The target was the UPF0127 protein PYRAB11210 from Pyrococcus abyssi.

Target sequence: MGVIINESKSVKWEGKVEIADNFIKRAFGFMLRNPGHALIFILPFETRFNATIHGFFMLKSIDVIFLDSEKTVVDVTTLRPWRIYVPKKAAKYVIEGPVGLRKVLKVEVGDKVEWIT

Starting antibody Fv, with heavy (HC) and light (LC) chains each numbered sequentially: VH: QVQLVESGGGVVRPGRSLRLSCAASGFNFITLMMNWVRQAPGKGLEWVAYIMADGSEKYYRDSVKGRFTISRDDSKNTLYLQMNSLRTEDTAVYYCARGPMKDREKKGDDEIKAVWGLGTTVTVSS VL: DIVMTQSPLSLSVTPGEPASISCRSSQSDVDDDQLPVVDWYLQKPGHSPQLLIYLVFYRASGVPDRFSGSGSGTEYTLKISRVEAEDVGVYYCMQSGEPVLTFGQGTKLEIK

This is the structural model for those sequences.
């Protein structure tokens, strides 16, 4: 169990939080098996094009939060199944979770976000 | 190296059945979704079916639903297509295919390349 | 089901000249910010199809950088900046959508 925290608004989301630390997690995520979990992608540097996300094999929409290297929110979307989204700004961290994650966290561009796995 | 080999094609009359097999080698079959794609003589490519890596979901084009069944045997690294109630419009070369897979958010570091077999011919005629 | 309509269906190109092939998706609920999954394949004469572009934008490994993909809304494009003799064959777009995968009709590319 873990937590995702919007420090700017003092709200949190509690649930299973995992780091995408191998190719299978990075390629498939939890979209086929456990869509209620949060998954965090850590990129080697801030990037826009390589922070592009895809919903290939997804059965349900997911909430996606893009963070720069200082863990400041730079973009937020709800990704539909079988779609591709290019973030509007470069990101280093990408948080994926069930629809509702962005509402619970009240995330807006400029907010600071942290997590505990 | 990485290889997909189809077999089981042949000439049959309408209403009969055939079972196609696709033997996979050179990669970790159990982790990947697999496809059947067909091409009628002189025509374009037409997707037939796919099966998810864990076998949990199977999807078919409308024209084959209820007649064709895709399956996989991960212990034998083999994909199957059971074709029942064959029709003349099912006449085609049938390809086994593995699509590409790339990091959802990280492009360019790791990838699984697309691979197609050479195909097996199914002819349905009176 | 989704229909992918390719244009042109046939293309004759002088070597060294550019070529452009488009696909239009029949999918009506397209969000401008979230693109459908579209891939591009080439089938050379006598061969199985080979992947050129996937996820709208990305070249498959080993594909020359004269091939590029783009798209927005319902329109998706494969461009070849300078056509070479080895590029002859039939080009297909494919949209992946739940639950159906759909190929375009194909575009035959020939050398003038």
């Amino acid at each position: 169990m873990g937590v995702i925290i919007n420090e700017s608004k003092s709200v949190k989301w509690e649930g299973k939080v995992e780091i995408a630390d191998n190719f299978i997690k990075r390629a498939f995520g939890f979209m086929l098996r456990n869509p209620g979990h949060a998954l965090i992608f850590i990129l080697p540097f801030e990037t826009r094009f390589n922070a592009t996300i895809h919903g290939f094999f997804m059965l349900k929409s997911i909430d996606v939060i893009f963070l720069d290297s200082e863990k400041t929110v730079v973009d937020v979307t709800t990704l539909r199944p079988w779609r591709i989204y290019v973030p509007k700004k470069a990101a280093k961290y990408v948080i994926e979770g069930p629809v509702g994650l962005r509402k619970v966290l009240k995330v807006e561009v400029g907010d600071k976000v942290e997590w505990i796995t | 190296q990485v290889q997909l080999v189809e077999s089981g094609g042949g000439v049959v009359r309408p209403g009969r059945s055939l079972r196609l097999s696709c033997a996979a080698s050179g990669f970790n079959f159990i982790t990947l979704m697999m496809n059947w794609v067909r091409q009628a003589p002189g025509k374009g490519l037409e997707w037939v079916a796919y099966i998810m890596a864990d076998g949990s979901e199977k999807y078919y084009r409308d024209s084959v639903k209820g007649r064709f069944t895709i399956s996989r045997d991960d212990s034998k690294n083999t994909l199957y297509l059971q074709m029942n109630s064959l029709r003349t419009e099912d006449t085609a070369v049938y390809y086994c295919a593995r699509g590409p897979m790339k990091d959802r958010e990280k492009k360019g570091d790791d990838e699984i390349k697309a691979v197609w077999g050479l195909g097996t011919t199914v002819t349905v005629s009176s | 089901d989704i229909v992918m309509t390719q244009s042109p269906l046939s293309l004759s190109v002088t070597p060294g000249e550019p070529a452009s092939i488009s696909c239009r998706s029949s999918q009506s609920d397209v969000d401008d910010d979230q693109l459908p999954v579209v891939d591009w394949y080439l089938q050379k004469p006598g061969h199985s199809p080979q992947l050129l572009i996937y996820l709208v934008f990305y070249r498959a490994s080993g594909v020359p950088d004269r091939f590029s993909g783009s798209g927005s809304g319902t329109e998706y494009t494969l461009k070849i900046s300078r056509v070479e003799a080895e590029d002859v064959g039939v080009y297909y777009c494919m949209q992946s959508g739940e639950p159906v995968l759909t190929f375009g009709q194909g575009t035959k590319l020939e050398i003038k």

All structures and binding outcomes here were predicted by computer, not measured.

The first mutant, HC M52L with LC V37I, was predicted to bind better than the starting design. In CDR-H2, leucine lay against target F57 as methionine had, and in CDR-L1, isoleucine kept valine's contacts with target F56, W82 and I84. A subtly better fit to these hydrophobic residues may explain the gain, although neither swap was tested alone. This mutant became the reference, the design on which further swaps were made and against which they were judged.

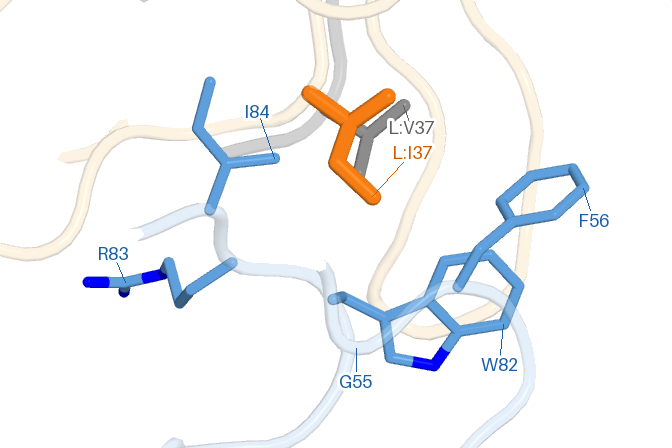
LC V37I beside target F56, W82 and I84, with the old side chain gray, the new one orange and target residues blue. Throughout, dashed lines are the polar contacts of just the one model drawn; the discussion ignores those that don't recur across predictions.

Combining HC M101S with the reversal LC I37V left predicted binding about the same. Serine in CDR-H3 gave up methionine's contacts with target A27 and F28, while valine stayed against target F56 and W82. The binder shifted, and new contacts such as HC M33 with target W82 may have compensated. The reference was retained.

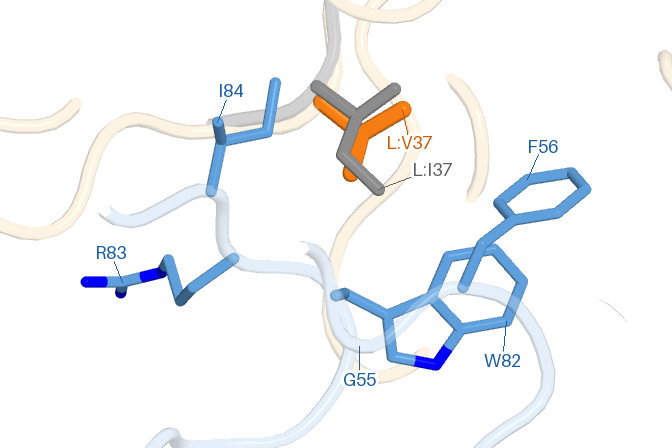
LC I37V with target F56, W82, R83 and I84.

The CDR-H3 swaps HC D103I and K106N made little difference to expected binding and were not kept. Isoleucine lost aspartate's salt bridge to target R26 but rested against target F23, R26 and A27. Asparagine, replacing a lysine that only grazed target N50, hydrogen-bonded to target R26, so one polar interaction may have stood in for another.

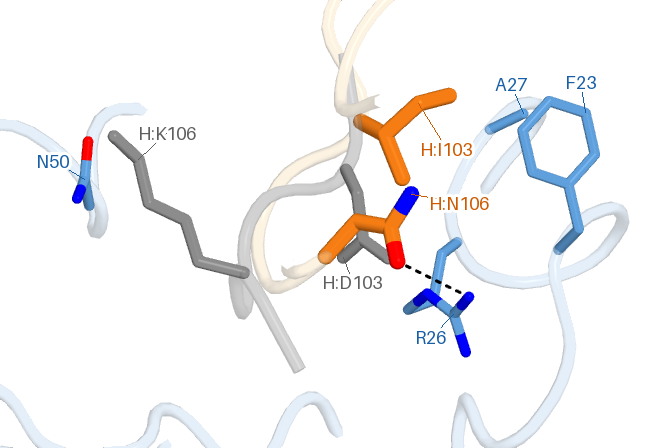
HC D103I and K106N near target F23, R26, A27 and N50.

A mutant carrying HC K102Y and K107Y with LC Y58F and G97S was expected to be a stronger binder. Both CDR-H3 lysines had been largely idle. In their place, HC Y102 met target H54 and F56 and hydrogen-bonded to that histidine through its backbone, while HC Y107 reached target P44. In CDR-L2, LC F58 lost tyrosine's hydrogen bond to the backbone of target F49 but contacted both that residue and target T52. LC S97, like the glycine before it, only brushed target W82. Exchanging flexible, charged side chains for rings that could cover surface plausibly helped, but no single swap could be credited. All four entered the reference.

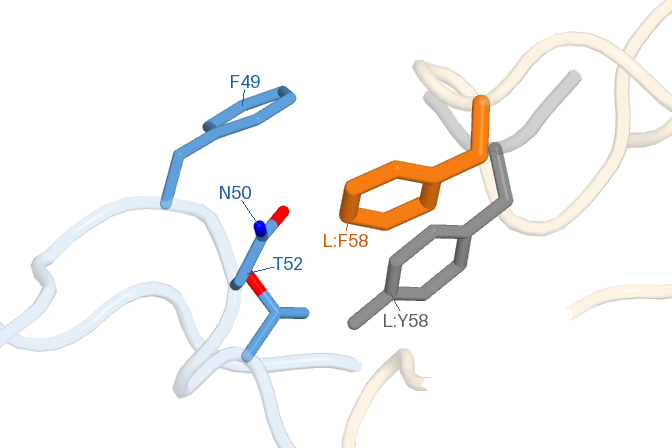
LC Y58F alongside target F49, N50 and T52.

With HC E105Y and E111T plus LC D33E and L35V, predicted binding was essentially unchanged. HC E105 had formed a salt bridge with target R26 and touched target F41 and L43. Tyrosine traded the bridge for added contacts with target A51, I53 and V94 and a hydrogen bond to target E96. HC D103 also lost its bridge to target R26, so gains and losses may have cancelled. HC T111 made no lasting contact, and the conservative LC swaps preserved a salt bridge to target K88 and a backbone hydrogen bond with target I84. None was carried forward.

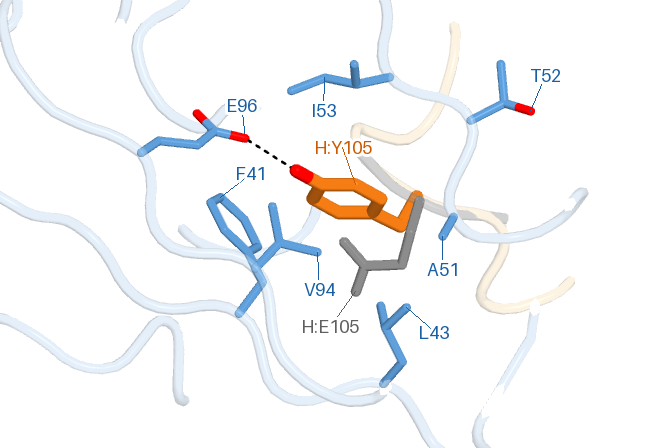
HC E105Y among target F41, L43, I53, V94 and E96.

The pair HC D103E and R104Y was predicted to bind worse and was set aside. HC R104 had lain along target F41 and I53, hydrogen-bonded to the backbone of target H54 and paired its charge with target E96. The uncharged tyrosine instead sat against target R26, A27 and F30. The longer glutamate at HC 103 lost the salt bridge to target R26 and met target N22 and K25. The binder shifted, suggesting that the two charge pairs had together helped to position CDR-H3.

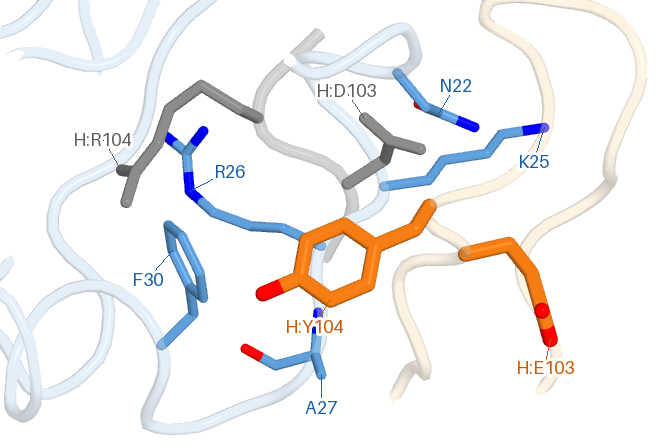
HC R104Y and D103E near target N22, K25, R26, A27 and F30, with the old binder overlaid on the new pose.

HC E105L and E111I gave a mutant expected to bind about as well as the reference, which stayed in place. Leucine added target I53 and V94 to the existing contacts with target F41 and L43, but could not form the salt bridge to target R26. Isoleucine settled against target F23, which glutamate had scarcely reached. Extra hydrophobic contact again seemed only to offset a lost charge pair.

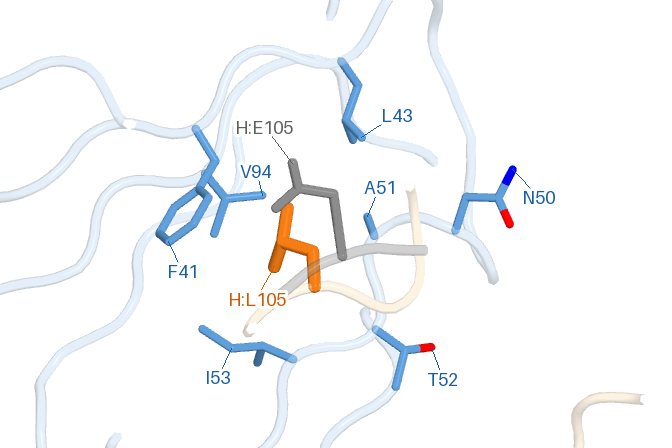
HC E105L with target F41, L43, I53 and V94.

Swapping in HC T31Y, R104S and E105D together with LC L35Y produced no clear change in predicted binding. HC S104 lost arginine's network, including the bridge to target E96, and touched only target F23, while HC D105 had no stable partner. LC Y35 kept the backbone bond with target I84. In CDR-H1, HC Y31 gained contacts with target F23 and I24, which perhaps made up some of the loss. The arginine was thus replaceable in this combination, but the reference remained as it was.

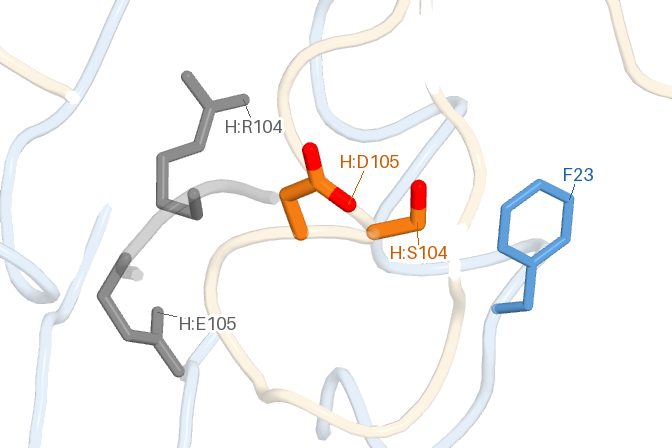
HC R104S and E105D near target F23, with the old binder overlaid on the new pose.

The mutant with HC R104V and LC V56W was expected to be a much weaker binder and was discarded. Valine, short and uncharged, lost arginine's interactions with target F41, H54 and E96 and merely skimmed target I24 and K25 as the binder shifted. Tryptophan in CDR-L2 contacted target I84, as its predecessor had. Either poor compensation for the arginine or the bulk of tryptophan could have been responsible.

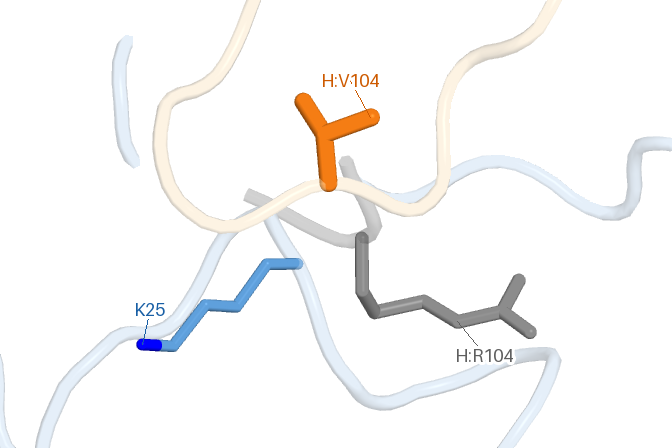
HC R104V near target K25, with the old binder overlaid on the new pose.

With HC G99H and E111S, the antibody was predicted to bind better. Glycine had offered the target no lasting contact, whereas histidine placed a ring against target F56. Serine made firmer contact with target F23 than glutamate had. Elsewhere in CDR-H3, HC M101 regained target A27, although HC Y102 no longer rested on target H54 and F56. The new ring contact and a resettled loop may both have contributed, and both swaps joined the reference.

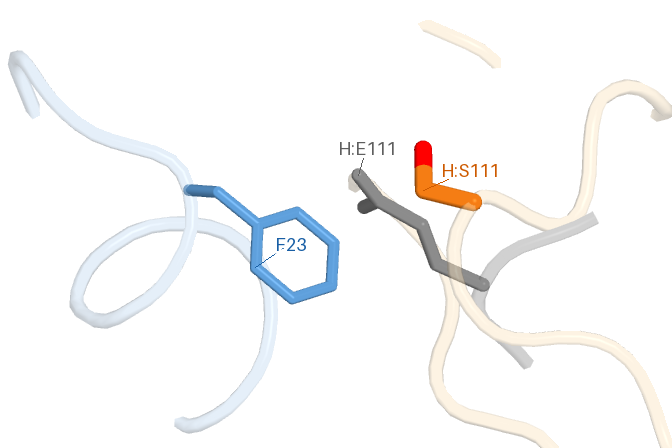
HC E111S beside target F23.

HC D103E paired with E105Y was predicted to bind worse, though with some doubt, and was not adopted. Tyrosine again reached the hydrophobic patch around target F41, L43 and I53 and hydrogen-bonded to target E96. However, both swapped positions lost their salt bridges to target R26, and HC Y107 let go of target N50 and T52. Glutamate had now twice failed to reproduce the bridge made by HC D103, which suggested that length mattered there as well as charge.

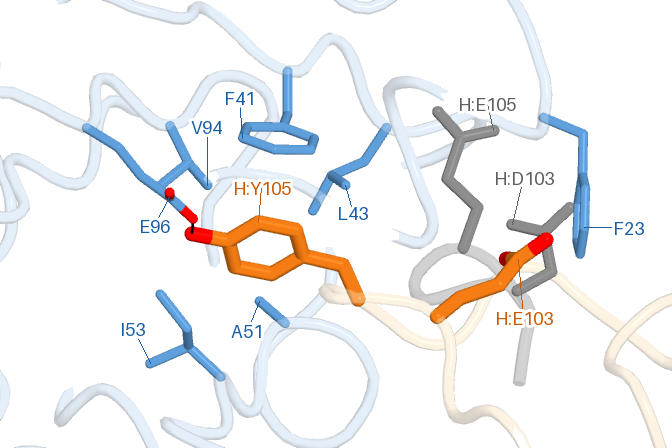
HC E105Y and D103E near target F23, F41, L43, I53 and E96, with the old binder overlaid on the new pose.

After HC L52M and M101Q, expected binding stayed level, and the reference stood. Methionine at HC 52 kept target F57 but lost target L32. Glutamine, similar in length to the methionine it replaced, kept target F28 but lost target F23 and A27. New hydrogen bonds from HC R104 to target R26 and H54 may have balanced these losses.

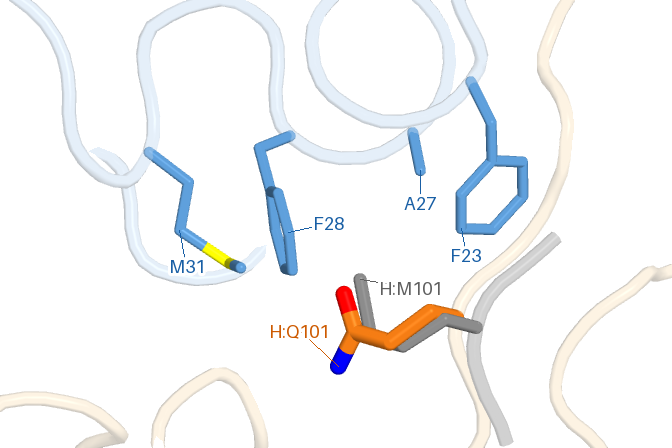
HC M101Q with target F23, A27, F28 and M31.

When HC L52M was combined with M101S instead, the mutant was expected to be a weaker binder and was dropped. HC M52 touched target F28 and F57, while serine left target F23, A27 and F28 for target K25. Only HC 101 differed from the preceding mutant, so serine appeared less suitable than glutamine here, perhaps because of its shorter reach. The same serine had been tolerated in the second mutant, so its cost seemed to depend on the surrounding sequence.

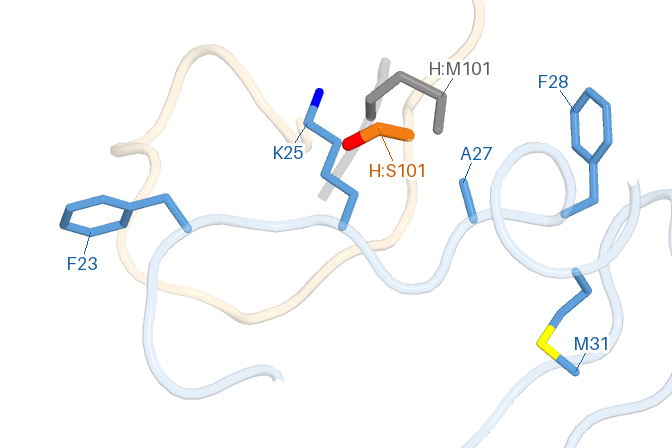
HC M101S with target F23, K25, A27 and F28.

HC M101F together with LC D33W, L35M and P36Q was predicted to bind far worse, and none was kept. Phenylalanine held target A27 and F28 but exchanged target F23 for target M31 and H54. In CDR-L1, tryptophan remained against target Y85 but forfeited the salt bridge to target K88. LC M35 retained only the backbone bond with target I84, and LC Q36 stayed as peripheral as proline had been. The lost charge pair, a bulky ring in CDR-H3 or a looser loop without proline could each have contributed.

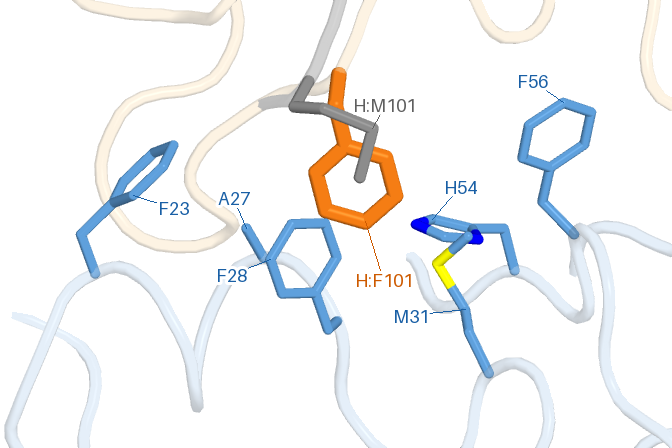
HC M101F among target F23, A27, F28, M31 and H54.

The swaps HC T31D, M33G and M101S with LC Q34E yielded what was expected to be a much weaker binder. None of the new HC residues held a stable contact, whereas the methionines had covered target F56 and F57 and target F23, A27 and F28. LC Q34 had hydrogen-bonded to target T77 and the backbones of target T78 and R80. Glutamate kept the last of these bonds and gained a salt bridge to target R80, but lacked glutamine's amide donor. The binder shifted, plausibly because hydrophobic and polar anchors were removed together, and the reference was retained.

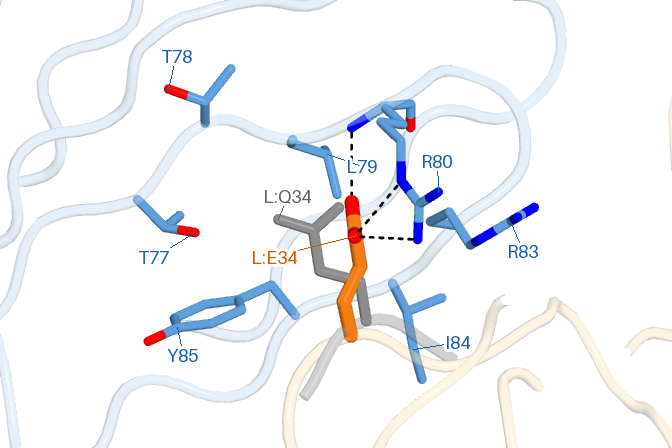
LC Q34E beside target T77, T78, R80, R83 and Y85.

A mutant bearing HC E105F and I112T with LC D29A and I37F was predicted to bind much worse and was rejected. HC F105 lost the salt bridge to target R26, and LC A29 lost those to target R80 and R83. The antibody adopted a different pose. HC F105 now met target F28, HC 112 moved from target F23 to H54 and F56, and LC 37 left target F56, W82 and R83 for L43, P44 and N50. So extensive a rearrangement could not be traced to one swap.

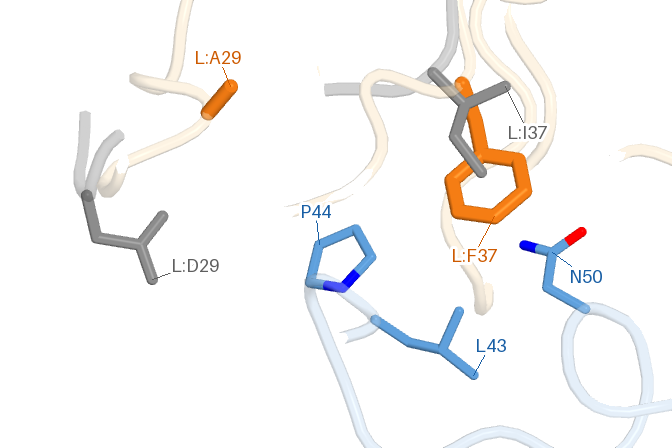
LC I37F and D29A with target L43, P44 and N50, and the old binder overlaid on the new pose.

HC M101E with E105Y was expected to be neither a stronger nor a weaker binder. Glutamate gave up methionine's hydrophobic contacts and only grazed target F23. Tyrosine once more exchanged the bridge to target R26 for the patch around target F41 and I53 and a hydrogen bond to target E96. New CDR-H1 contacts, including HC L32 with target F28 and F57, may have compensated. Neither swap was kept.

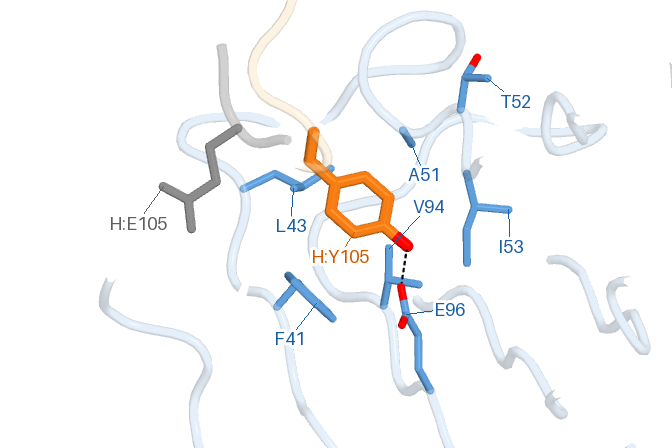
HC E105Y with target F41, L43, T52, I53, V94 and E96.

The best design overall was therefore the tenth mutant, which was predicted to bind far better than the start. It carried HC M52L, G99H, K102Y, K107Y and E111S, along with LC V37I, Y58F and G97S.

Final sequence: VH: QVQLVESGGGVVRPGRSLRLSCAASGFNFITLMMNWVRQAPGKGLEWVAYILADGSEKYYRDSVKGRFTISRDDSKNTLYLQMNSLRTEDTAVYYCARHPMYDREKYGDDSIKAVWGLGTTVTVSS VL: DIVMTQSPLSLSVTPGEPASISCRSSQSDVDDDQLPIVDWYLQKPGHSPQLLIYLVFFRASGVPDRFSGSGSGTEYTLKISRVEAEDVGVYYCMQSSEPVLTFGQGTKLEIK

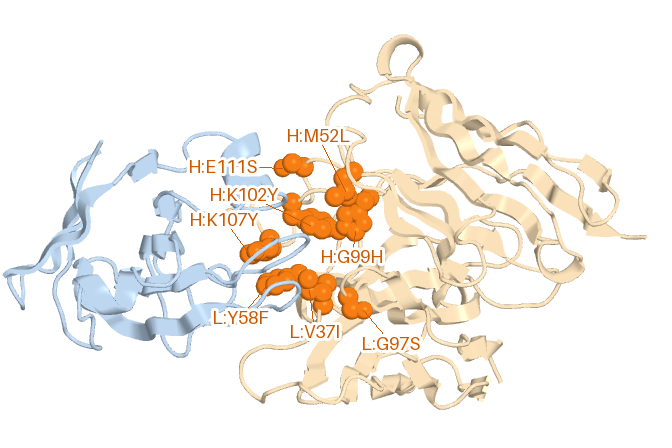
The whole final complex, with the target pale blue, the binder pale orange and side chains that differ from the start as orange spheres.

The predictions favored a binder that covered the target's aromatic residues with hydrophobic side chains and rings. HC M33, L52 and H99 and LC I37 did this around target F56, F57 and W82, as did LC F57 and F58 at target F49. HC M101 and I112 covered the region of target F23, and tyrosines at HC 102 and 107 belonged to a favored combination. Polar anchors completed the interface: acidic HC D103 and E105 for target R26, basic HC R104 for target E96, acidic LC D29 and D33 for target R80, R83 and K88, and the amide of LC Q34 for the strand around target T77.

The predictions gave no net reward for extra hydrophobic contact at HC 105, and tolerated replacement of HC M101 or R104 only in some combinations. They leaned against mutants with glutamate at HC 103. They strongly disfavored those that removed the CDR-L1 acids or amide, stripped away HC M33, or put large rings at LC 37 or 56, although each of these swaps was seen only alongside others.